Antibody Fv variants against Microbacterium PqqD

This site on coenzyme PQQ synthesis protein D (PqqD) from Microbacterium poses a mixed chemical problem. A strand edge offers backbone hydrogen bonds, the neighboring helices enclose a hydrophobic pocket, and aspartates and serines lie around the rim. A binder has to cover the nonpolar surface while compensating any polar groups it takes out of water. All structures and outcomes here come from a structural model, so they are plausible predictions that no experiment has checked.

Target: MSGYRISPHTAWIEASEHDGPDHVVWAAHLGSGAQFEFTDTGWLIWMLLSDGIGDARALATELARIHAELGAEASRSPFDESTVSAFLADLLADGLVVIDV

Starting Fv: VH: QVQLVESGGGVVRPGRSLRLSCAASGFTLSNYPMNWVRQAPGKGLEWVAYINNEGDEKYYRDSVKGRFTISRDDSKNTLYLQMNSLRTEDTAVYYCARPKNPFNVTRLGGPDNGVWGLGTTVTVSS VL: DIVMTQSPLSLSVTPGEPASISCRSSQSLQLLFDSSALDWYLQKPGHSPQLLIYLASKRASGVPDRFSGSGSGTEYTLKISRVEAEDVGVYYCMQNLEAPITFGQGTKLEIK

The predicted pose of the binder on its target:
Amino acid sequence: MSGYRISPHTAWIEASEHDGPDHVVWAAHLGSGAQFEFTDTGWLIWMLLSDGIGDARALATELARIHAELGAEASRSPFDESTVSAFLADLLADGLVVIDV
Amino acid sequence: QVQLVESGGGVVRPGRSLRLSCAASGFTLSNYPMNWVRQAPGKGLEWVAYINNEGDEKYYRDSVKGRFTISRDDSKNTLYLQMNSLRTEDTAVYYCARPKNPFNVTRLGGPDNGVWGLGTTVTVSS
Amino acid sequence: DIVMTQSPLSLSVTPGEPASISCRSSQSLQLLFDSSALDWYLQKPGHSPQLLIYLASKRASGVPDRFSGSGSGTEYTLKISRVEAEDVGVYYCMQNLEAPITFGQGTKLEIK
Repeated sequence: MSGYRISPHTAWIEASEHDGPDHVVWAAHLGSGAQFEFTDTGWLIWMLLSDGIGDARALATELARIHAELGAEASRSPFDESTVSAFLADLLADGLVVIDV
Repeated sequence: QVQLVESGGGVVRPGRSLRLSCAASGFTLSNYPMNWVRQAPGKGLEWVAYINNEGDEKYYRDSVKGRFTISRDDSKNTLYLQMNSLRTEDTAVYYCARPKNPFNVTRLGGPDNGVWGLGTTVTVSS
Repeated sequence: DIVMTQSPLSLSVTPGEPASISCRSSQSLQLLFDSSALDWYLQKPGHSPQLLIYLASKRASGVPDRFSGSGSGTEYTLKISRVEAEDVGVYYCMQNLEAPITFGQGTKLEIK
């Protein structure tokens, strides 16, 4: 079972801990200097990654659980395993995560 | 640099078959779910089919179910749409598309908006 | 199926003036964080569709800040604060909450 983890070449902070807004992560790739802002659902999945949940199925399961717990009006969620897997592939291509052996 | 290019369109009579191809470059197709979307002349956009990144989950609009098959060949980085039993109402420009990921992230150094191909034209006429 | 209804279907605007396009869904598209499974696309003449807005209110990368999206539940609005000549084309709303994915009918924007 393989998953992803945040790259050691990624610097990141929660904005709320630095006089910024809630539900925001500011990230940078230390090699290229590329900068990223994760908000709302992006913030949520990043925080799960930072907690060590890096497998697409596990992430999708946790996102579905959180979505249900917070009482969202929609009966369905776009956070299925395929959608999460595609997002992780984007983060890998941006150099923000690495494959966790 | 990320690109999708469709091919395989043409003019055919009703009842015939065509296979559309969608060649991906600048990204690994096997990591992404994909869609086919069509647009009849002078009309709006119409979703046709979906395939997940593993290729084991597929959905079709009702009007094409049983006639069209979406597939992928990850070794060729190519998406396909097999269109059988074509009808005049299937006349359209066909686009392949990689959807925008719904997780809210802003890349402050460049675009990240999903990808649409240039389209390939299918004309079904008697 | 979720039906998406746009209004107006055609819009003629003097350059520099605002424009507003409405989209209604037959079911709620609401998600977490006051977002919704609702995207806006622009198709310029002779081109493929391009994403303007996702999650109802988030501008896609490279999209000018004169474009904004708002709304929740079943009602959504795209606004252009000052229309420019390059904004000509057909605008579509799209829901991606569930299959079949569905689009509004399109709104053609022309320069007066």

Binder residues are marked HC (heavy chain) or LC (light chain), and unmarked residues belong to PqqD. Numbering is sequential along each chain.

1. HC N104Y/LC L32R. In the starting design, HC Asn104 of CDR-H3 hydrogen-bonds to Thr39 through both backbone and side chain, and to Thr41 through its backbone. LC Leu32 of CDR-L1 rests against His67 and Leu70. The pair is strongly disfavored by the calculation, which finds no reliable binding pose. A bulky ring may disrupt the bonding around Thr39, or the new charge may be poorly accommodated.

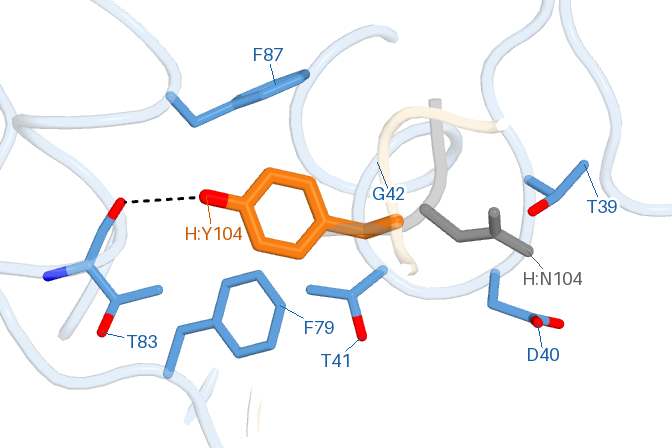
HC N104Y near Thr39, Asp40 and Thr41, with the old side chain gray, the new one orange and target residues blue. Each close-up shows one of several predicted models, with close polar atoms joined by dashes; the description keeps to bonds found in a majority of the models.

2. HC F103H/LC L32Y. HC Phe103 sits in the pocket formed by Thr41, Ile45, Leu63, Phe79, Thr83, Val84 and Phe87, while LC Leu32 touches His67 and Leu70. Compared with the start, this variant is heavily disfavored. No dependable complex emerges. Histidine is probably too polar for that lining, although the tyrosine may share responsibility.

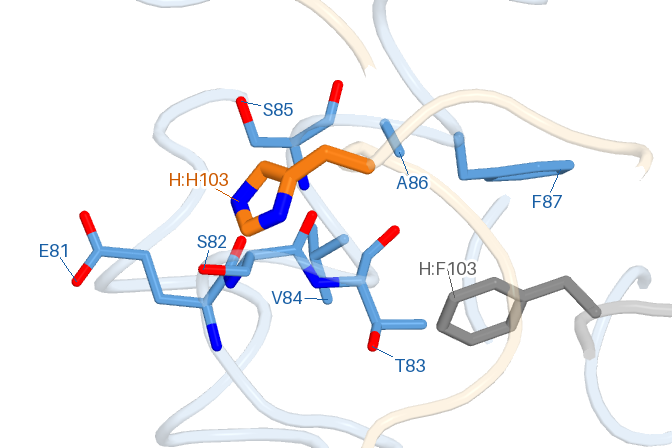
HC F103H, overlaid on the earlier pose, with Thr83, Val84 and Phe87.

3. HC F103K/LC F33H. These changes replace the pocket phenylalanine and a CDR-L1 ring that contacts His23, Asp40, Thr41, Trp43 and Leu44. The calculation disfavors them by a wide margin and cannot place the Fv with confidence. Burying a lysine charge among hydrophobic residues is a likely cost, and histidine may also cover Trp43 and Leu44 less well.

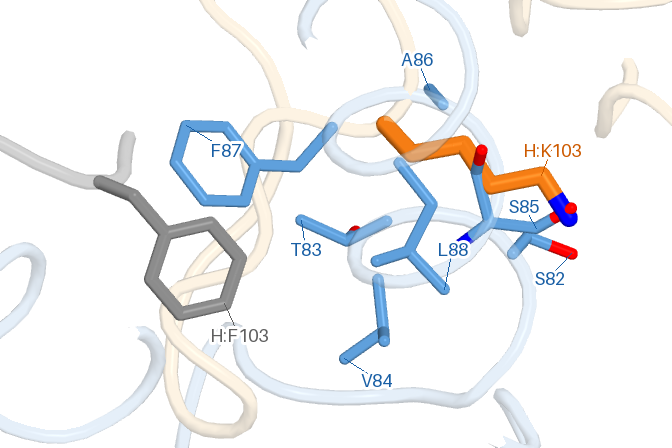
HC F103K, overlaid on the earlier pose, beside Thr83, Val84 and Phe87.

4. LC L97Y. The original leucine, in CDR-L3, touches only Ala74 in a target loop. Tyrosine is strongly favored by the calculation, and this becomes the best design so far. The ring lies against His67 and Pro78, suggesting that it spans a surface leucine cannot reach. Elsewhere, HC Asn113 gains a hydrogen bond to Asp90, while LC Leu32 leaves Leu70.

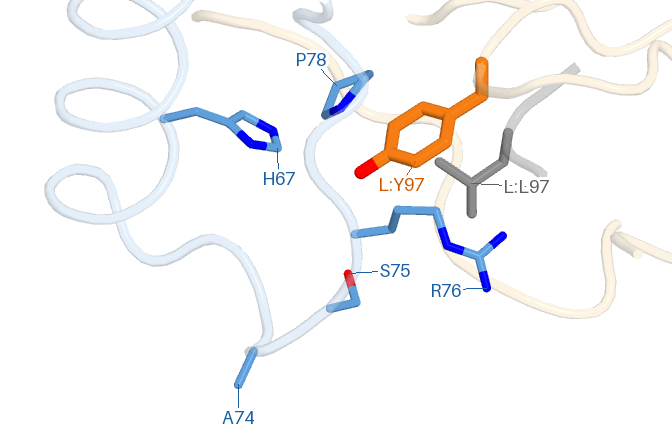
LC L97Y with His67, Ala74 and Pro78.

5. HC N101H/N104P. HC Asn101 bonds to the Thr83 backbone and touches Phe87, and HC Asn104 holds Thr39 through backbone and side chain. Against the trial 4 design, the combination is disfavored. The histidine keeps Phe87 and bonds to Asp90 instead of Thr83. The proline retains the backbone bond to Thr39 and touches Thr41, but has no polar side chain to offer. Losing the asparagine bonds, along with the one from HC Asn113 to Asp90, may outweigh the gains.

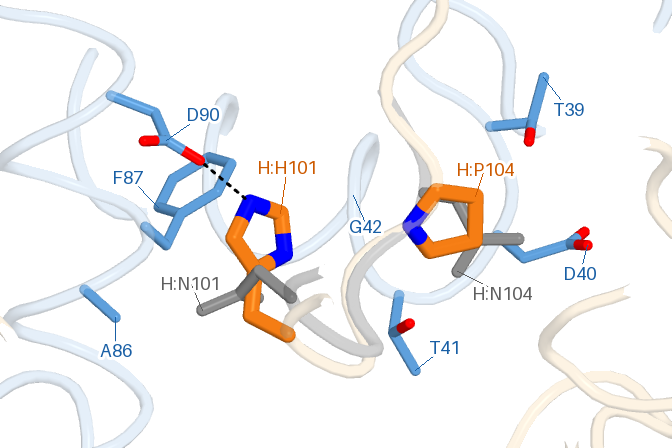
HC N101H/N104P with Thr39, Thr41, Phe87 and Asp90.

6. HC L108P/LC A99L. HC Leu108 pairs its backbone with Gln35 and contacts both Gln35 and Phe36, whereas LC Ala99 has no persistent partner. The calculation favors this variant, so both changes join LC L97Y in the best design so far. Proline gives up the backbone bond but fits against Ala34, Gln35 and Phe36, and the new leucine grazes Ser75 and Arg76. HC Pro102 also gains contacts with Thr41 and Phe79. Proline may stiffen CDR-H3 in a suitable shape, though neither change is tested alone.

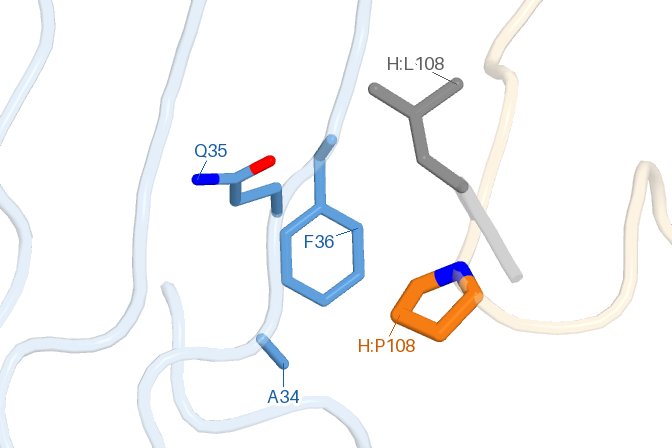
HC L108P beside Ala34, Gln35 and Phe36.

7. HC F103Y/R107S. HC Phe103 fills the pocket, and HC Arg107 lies on Phe36 while forming a salt bridge with Asp94. This pair is sharply disfavored. Tyrosine stays in the pocket but no longer reaches Leu63, and serine keeps Phe36 without the salt bridge. A buried hydroxyl and a lost charge pair are both plausible costs.

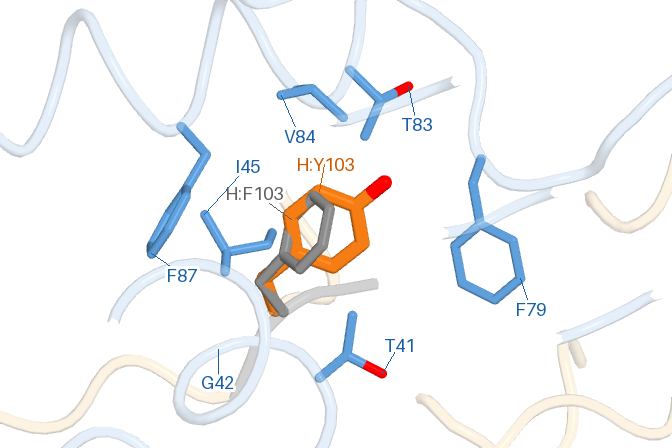
HC F103Y among Thr41, Ile45, Phe79, Val84 and Phe87.

8. HC P102E/LC S35H. HC Pro102 sits against Phe79 and Thr83 with its backbone bonded to Thr41, and LC Ser35 only brushes Asp40 and Thr41. The result is disfavored by the calculation. Histidine gains a hydrogen bond to Asp40, but glutamate makes no lasting contact, and HC Asn104 loses bonds to Thr39 and Thr41. Removing the proline may loosen this part of CDR-H3.

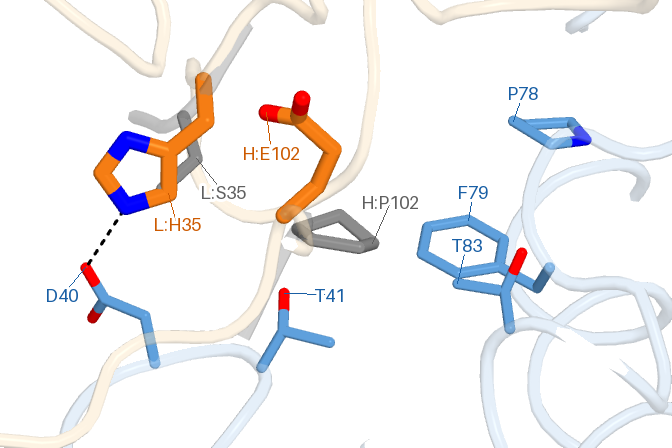
HC P102E/LC S35H with Asp40, Thr41, Phe79 and Thr83.

9. HC P99L. This proline, near the base of CDR-H3, has no stable contact with PqqD. Leucine is neither favored nor disfavored, and it is not carried forward. It also stays clear of the target, which probably explains the tolerance. A salt bridge appears between LC Lys58 and Asp40 without evident net benefit.

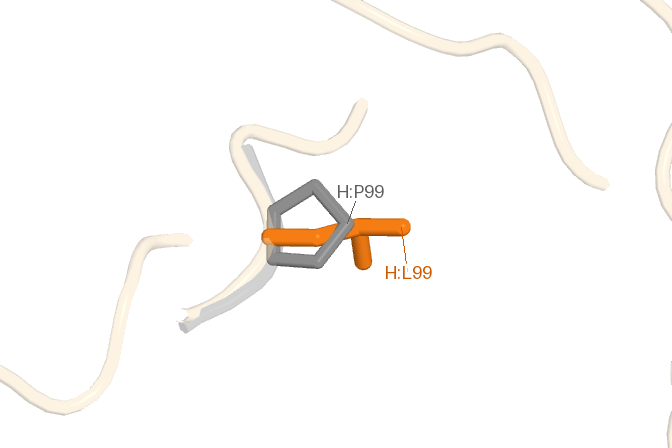
HC P99L, with no target residue near enough to draw.

10. HC P102D. Here the proline that contacts Thr41, Phe79 and Thr83 is changed alone. The calculation disfavors the aspartate. Like glutamate, it finds no steady partner, and again HC Phe103 loses Leu63 while HC Asn104 loses bonds to Thr39 and Thr41. The repeated pattern suggests that proline both supplies nonpolar contact and positions its neighbors, which an acidic residue does less well.

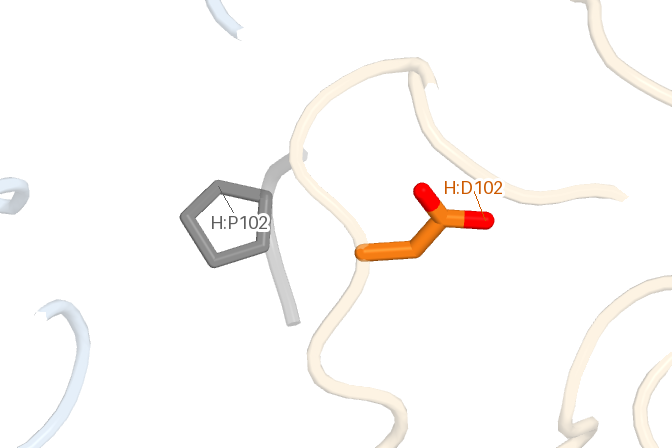
HC P102D, with the earlier binder overlaid on the new pose and no target residue near enough to draw.

11. HC N53Q/LC L31S. HC Asn53 of CDR-H2 hydrogen-bonds to Ser82 and Ser85, and LC Leu31 leans on Pro78 and Phe79. Relative to the best design so far, the variant is disfavored. Glutamine bonds to the side chain and backbone of Ser82 but drops Ser85, while serine only skims His67, Pro78 and Phe79. Reduced nonpolar coverage of that loop is a reasonable explanation, though the glutamine could contribute.

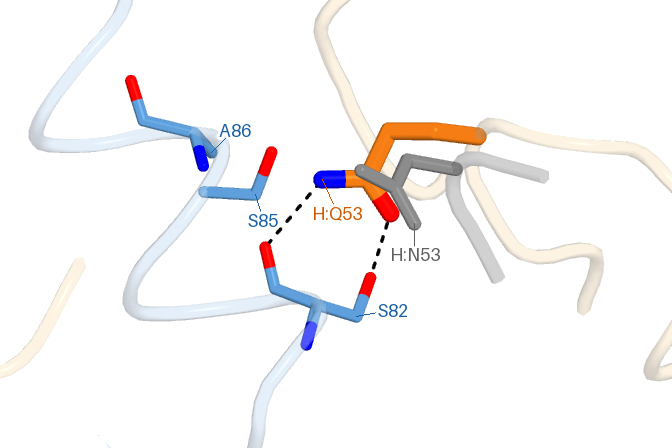
HC N53Q next to Ser82, Ser85 and Ala86.

12. HC V105L/LC F33R. HC Val105 nestles against Phe38 and Phe87, and LC Phe33 covers the patch around His23, Asp40, Trp43 and Leu44. These changes are strongly disfavored by the calculation. No trustworthy pose remains to inspect. Leucine may crowd the target's phenylalanines, and arginine may suit Trp43 and Leu44 poorly despite the nearby Asp40.

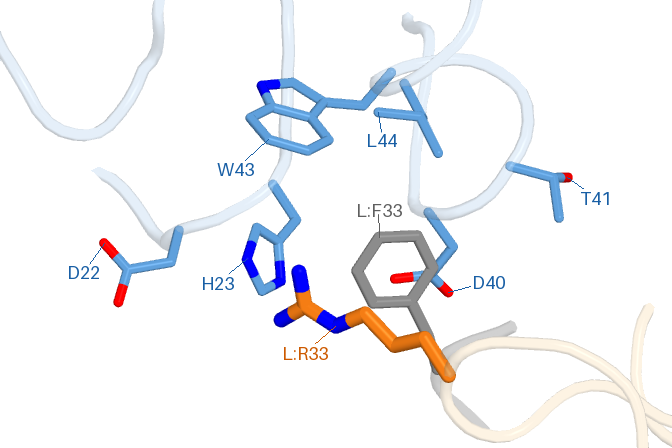
LC F33R, overlaid on the earlier pose, with His23, Asp40, Trp43 and Leu44.

13. HC R107L/LC F33Y. The arginine contacts Phe36 and pairs with Asp94, and the phenylalanine touches His23, Asp40, Thr41, Trp43 and Leu44. Together the replacements are disfavored. Leucine preserves the Phe36 contact but cannot form the salt bridge. Tyrosine bonds to His23 and leaves Thr41 and Leu44, which LC Leu32 takes up at the expense of Ile66, His67 and Phe79. The missing charge pair is a suspect, as in trial 7, but so is the CDR-L1 rearrangement.

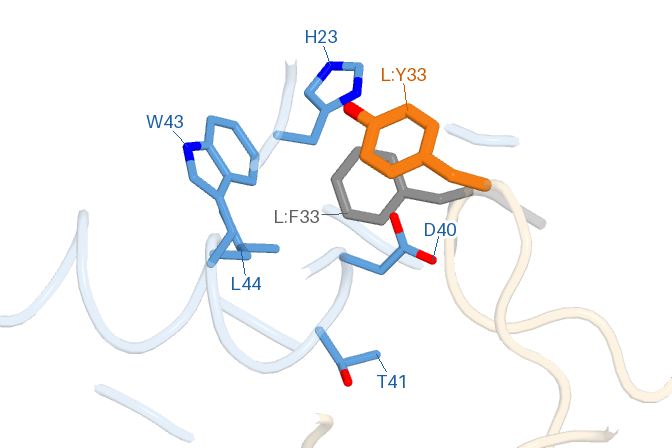
LC F33Y with His23, Asp40, Trp43 and Leu44.

14. LC E98D. This CDR-L3 glutamate hydrogen-bonds to the side chain and backbone of Ser75. The calculation shows no real preference, so glutamate stays. Aspartate keeps those bonds, adds one to the Arg76 backbone and sits against Ala74 and Ser75. The extra contacts bring no apparent gain, perhaps because exposed polar groups are already well satisfied by water.

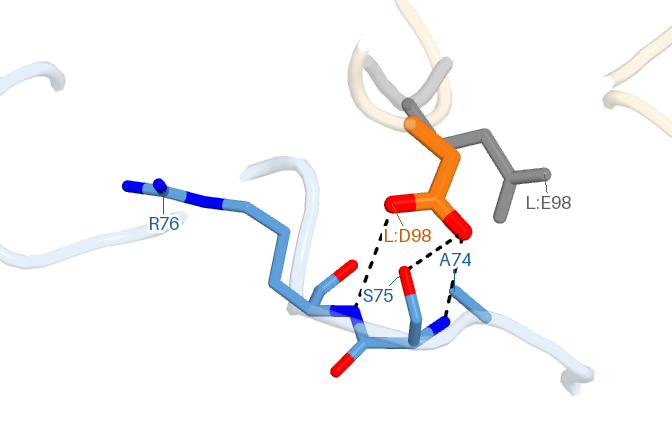
LC E98D beside Ala74, Ser75 and Arg76.

15. HC N101R/N104T. In the best design so far, HC Asn101 has only glancing contact with Phe87 and Asp90, while HC Asn104 bonds to Thr39 and Thr41. The calculation heavily disfavors this combination and yields no convincing pose. Branched threonine may distort the pairing with Thr39, or arginine may be too large for its surroundings.

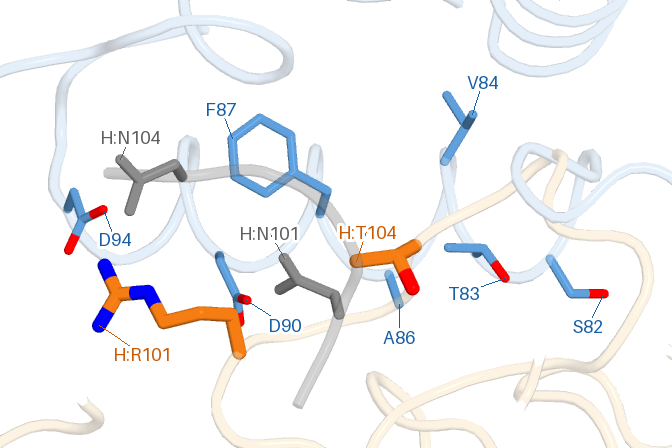
HC N101R/N104T, overlaid on the earlier pose, with Thr83, Phe87 and Asp90.

16. HC P33R/P108Y. HC Pro33 of CDR-H1 touches Ser82, and HC Pro108 rests on Ala34, Gln35 and Phe36. By a large margin, the variant is disfavored. Arginine bonds to Thr83, and tyrosine restores the backbone bond to Gln35 while extending to Glu37, but HC Asn53 loses its bonds to Ser82 and Ser85. The contacts alone hardly explain so large a drop, and losing the rigidity of two prolines may matter.

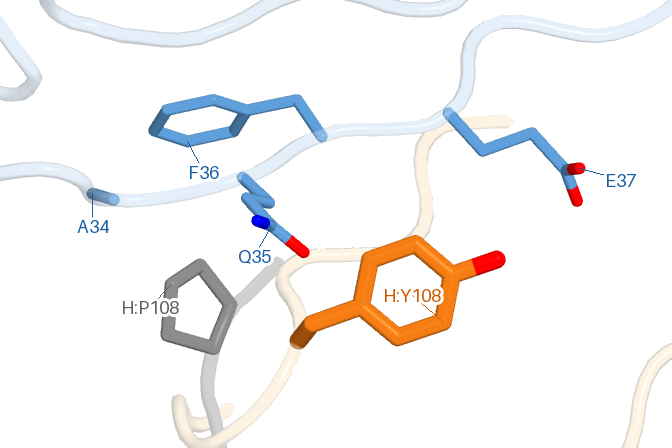
HC P108Y along Ala34, Gln35, Phe36 and Glu37.

17. HC N53I/LC K58N. HC Asn53 bonds to Ser82 and Ser85, while LC Lys58 of CDR-L2 just reaches Asp40. This pair is favored by the calculation, and both changes are kept. Isoleucine lies against Ser82 and bonds to it through the backbone, and LC Asn58 has no regular partner. CDR-L1 shifts, with LC Leu31 gaining Thr41 and LC Leu32 trading Ile66 and His67 for Asp40. Better packing there or at Ser82 may be responsible, but the contacts do not settle which change helps.

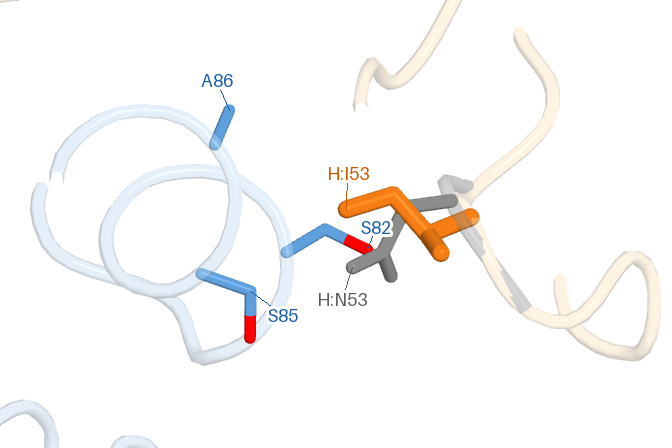
HC N53I next to Ser82, Ser85 and Ala86.

The best design overall is the trial 17 variant, which carries HC N53I/L108P and LC K58N/L97Y/A99L. It is strongly favored over the start, and its interface is predicted with confidence.

Final Fv: VH: QVQLVESGGGVVRPGRSLRLSCAASGFTLSNYPMNWVRQAPGKGLEWVAYINIEGDEKYYRDSVKGRFTISRDDSKNTLYLQMNSLRTEDTAVYYCARPKNPFNVTRPGGPDNGVWGLGTTVTVSS VL: DIVMTQSPLSLSVTPGEPASISCRSSQSLQLLFDSSALDWYLQKPGHSPQLLIYLASNRASGVPDRFSGSGSGTEYTLKISRVEAEDVGVYYCMQNYELPITFGQGTKLEIK

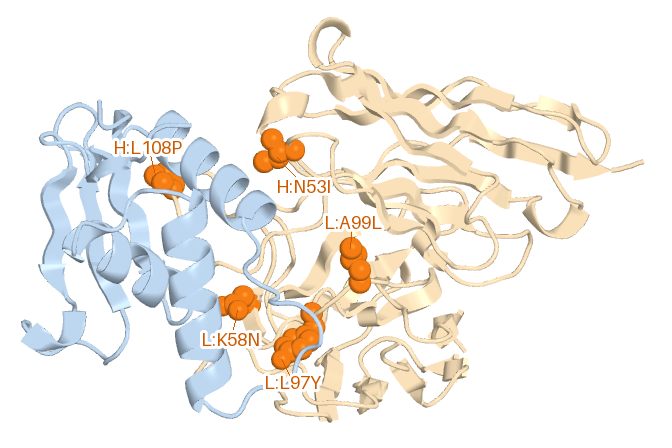
The whole final complex, with PqqD pale blue, the Fv pale orange and side chains that differ from the start as orange spheres.

For this target, the predictions favor a CDR-H3 that both fills the pocket and follows the strand edge. That means a nonpolar aromatic ring at HC Phe103, a compact hydrophobe at HC Val105, and backbone pairing from HC Asn104 and HC Thr106 to Thr39 and Glu37. Prolines at HC 102 and HC 108 appear to shape the loop, and HC Arg107 supplies a positive partner for Asp94.

Around that core, the clearest predicted gain comes from tyrosine at LC 97, against His67 and Pro78. The favored designs also keep hydrophobic side chains at LC 31, 32 and 33, and they accommodate isoleucine at HC 53 beside Ser82.

The predictions argue against acidic residues at HC 102. With less certainty, because the changes come in pairs, they also argue against polar or charged groups at HC 103 and LC 33, replacing HC Asn104, and removing the charge at HC 107. An added hydrogen bond at the rim is not enough to expect tighter binding, especially if it costs nonpolar contact or loop shape.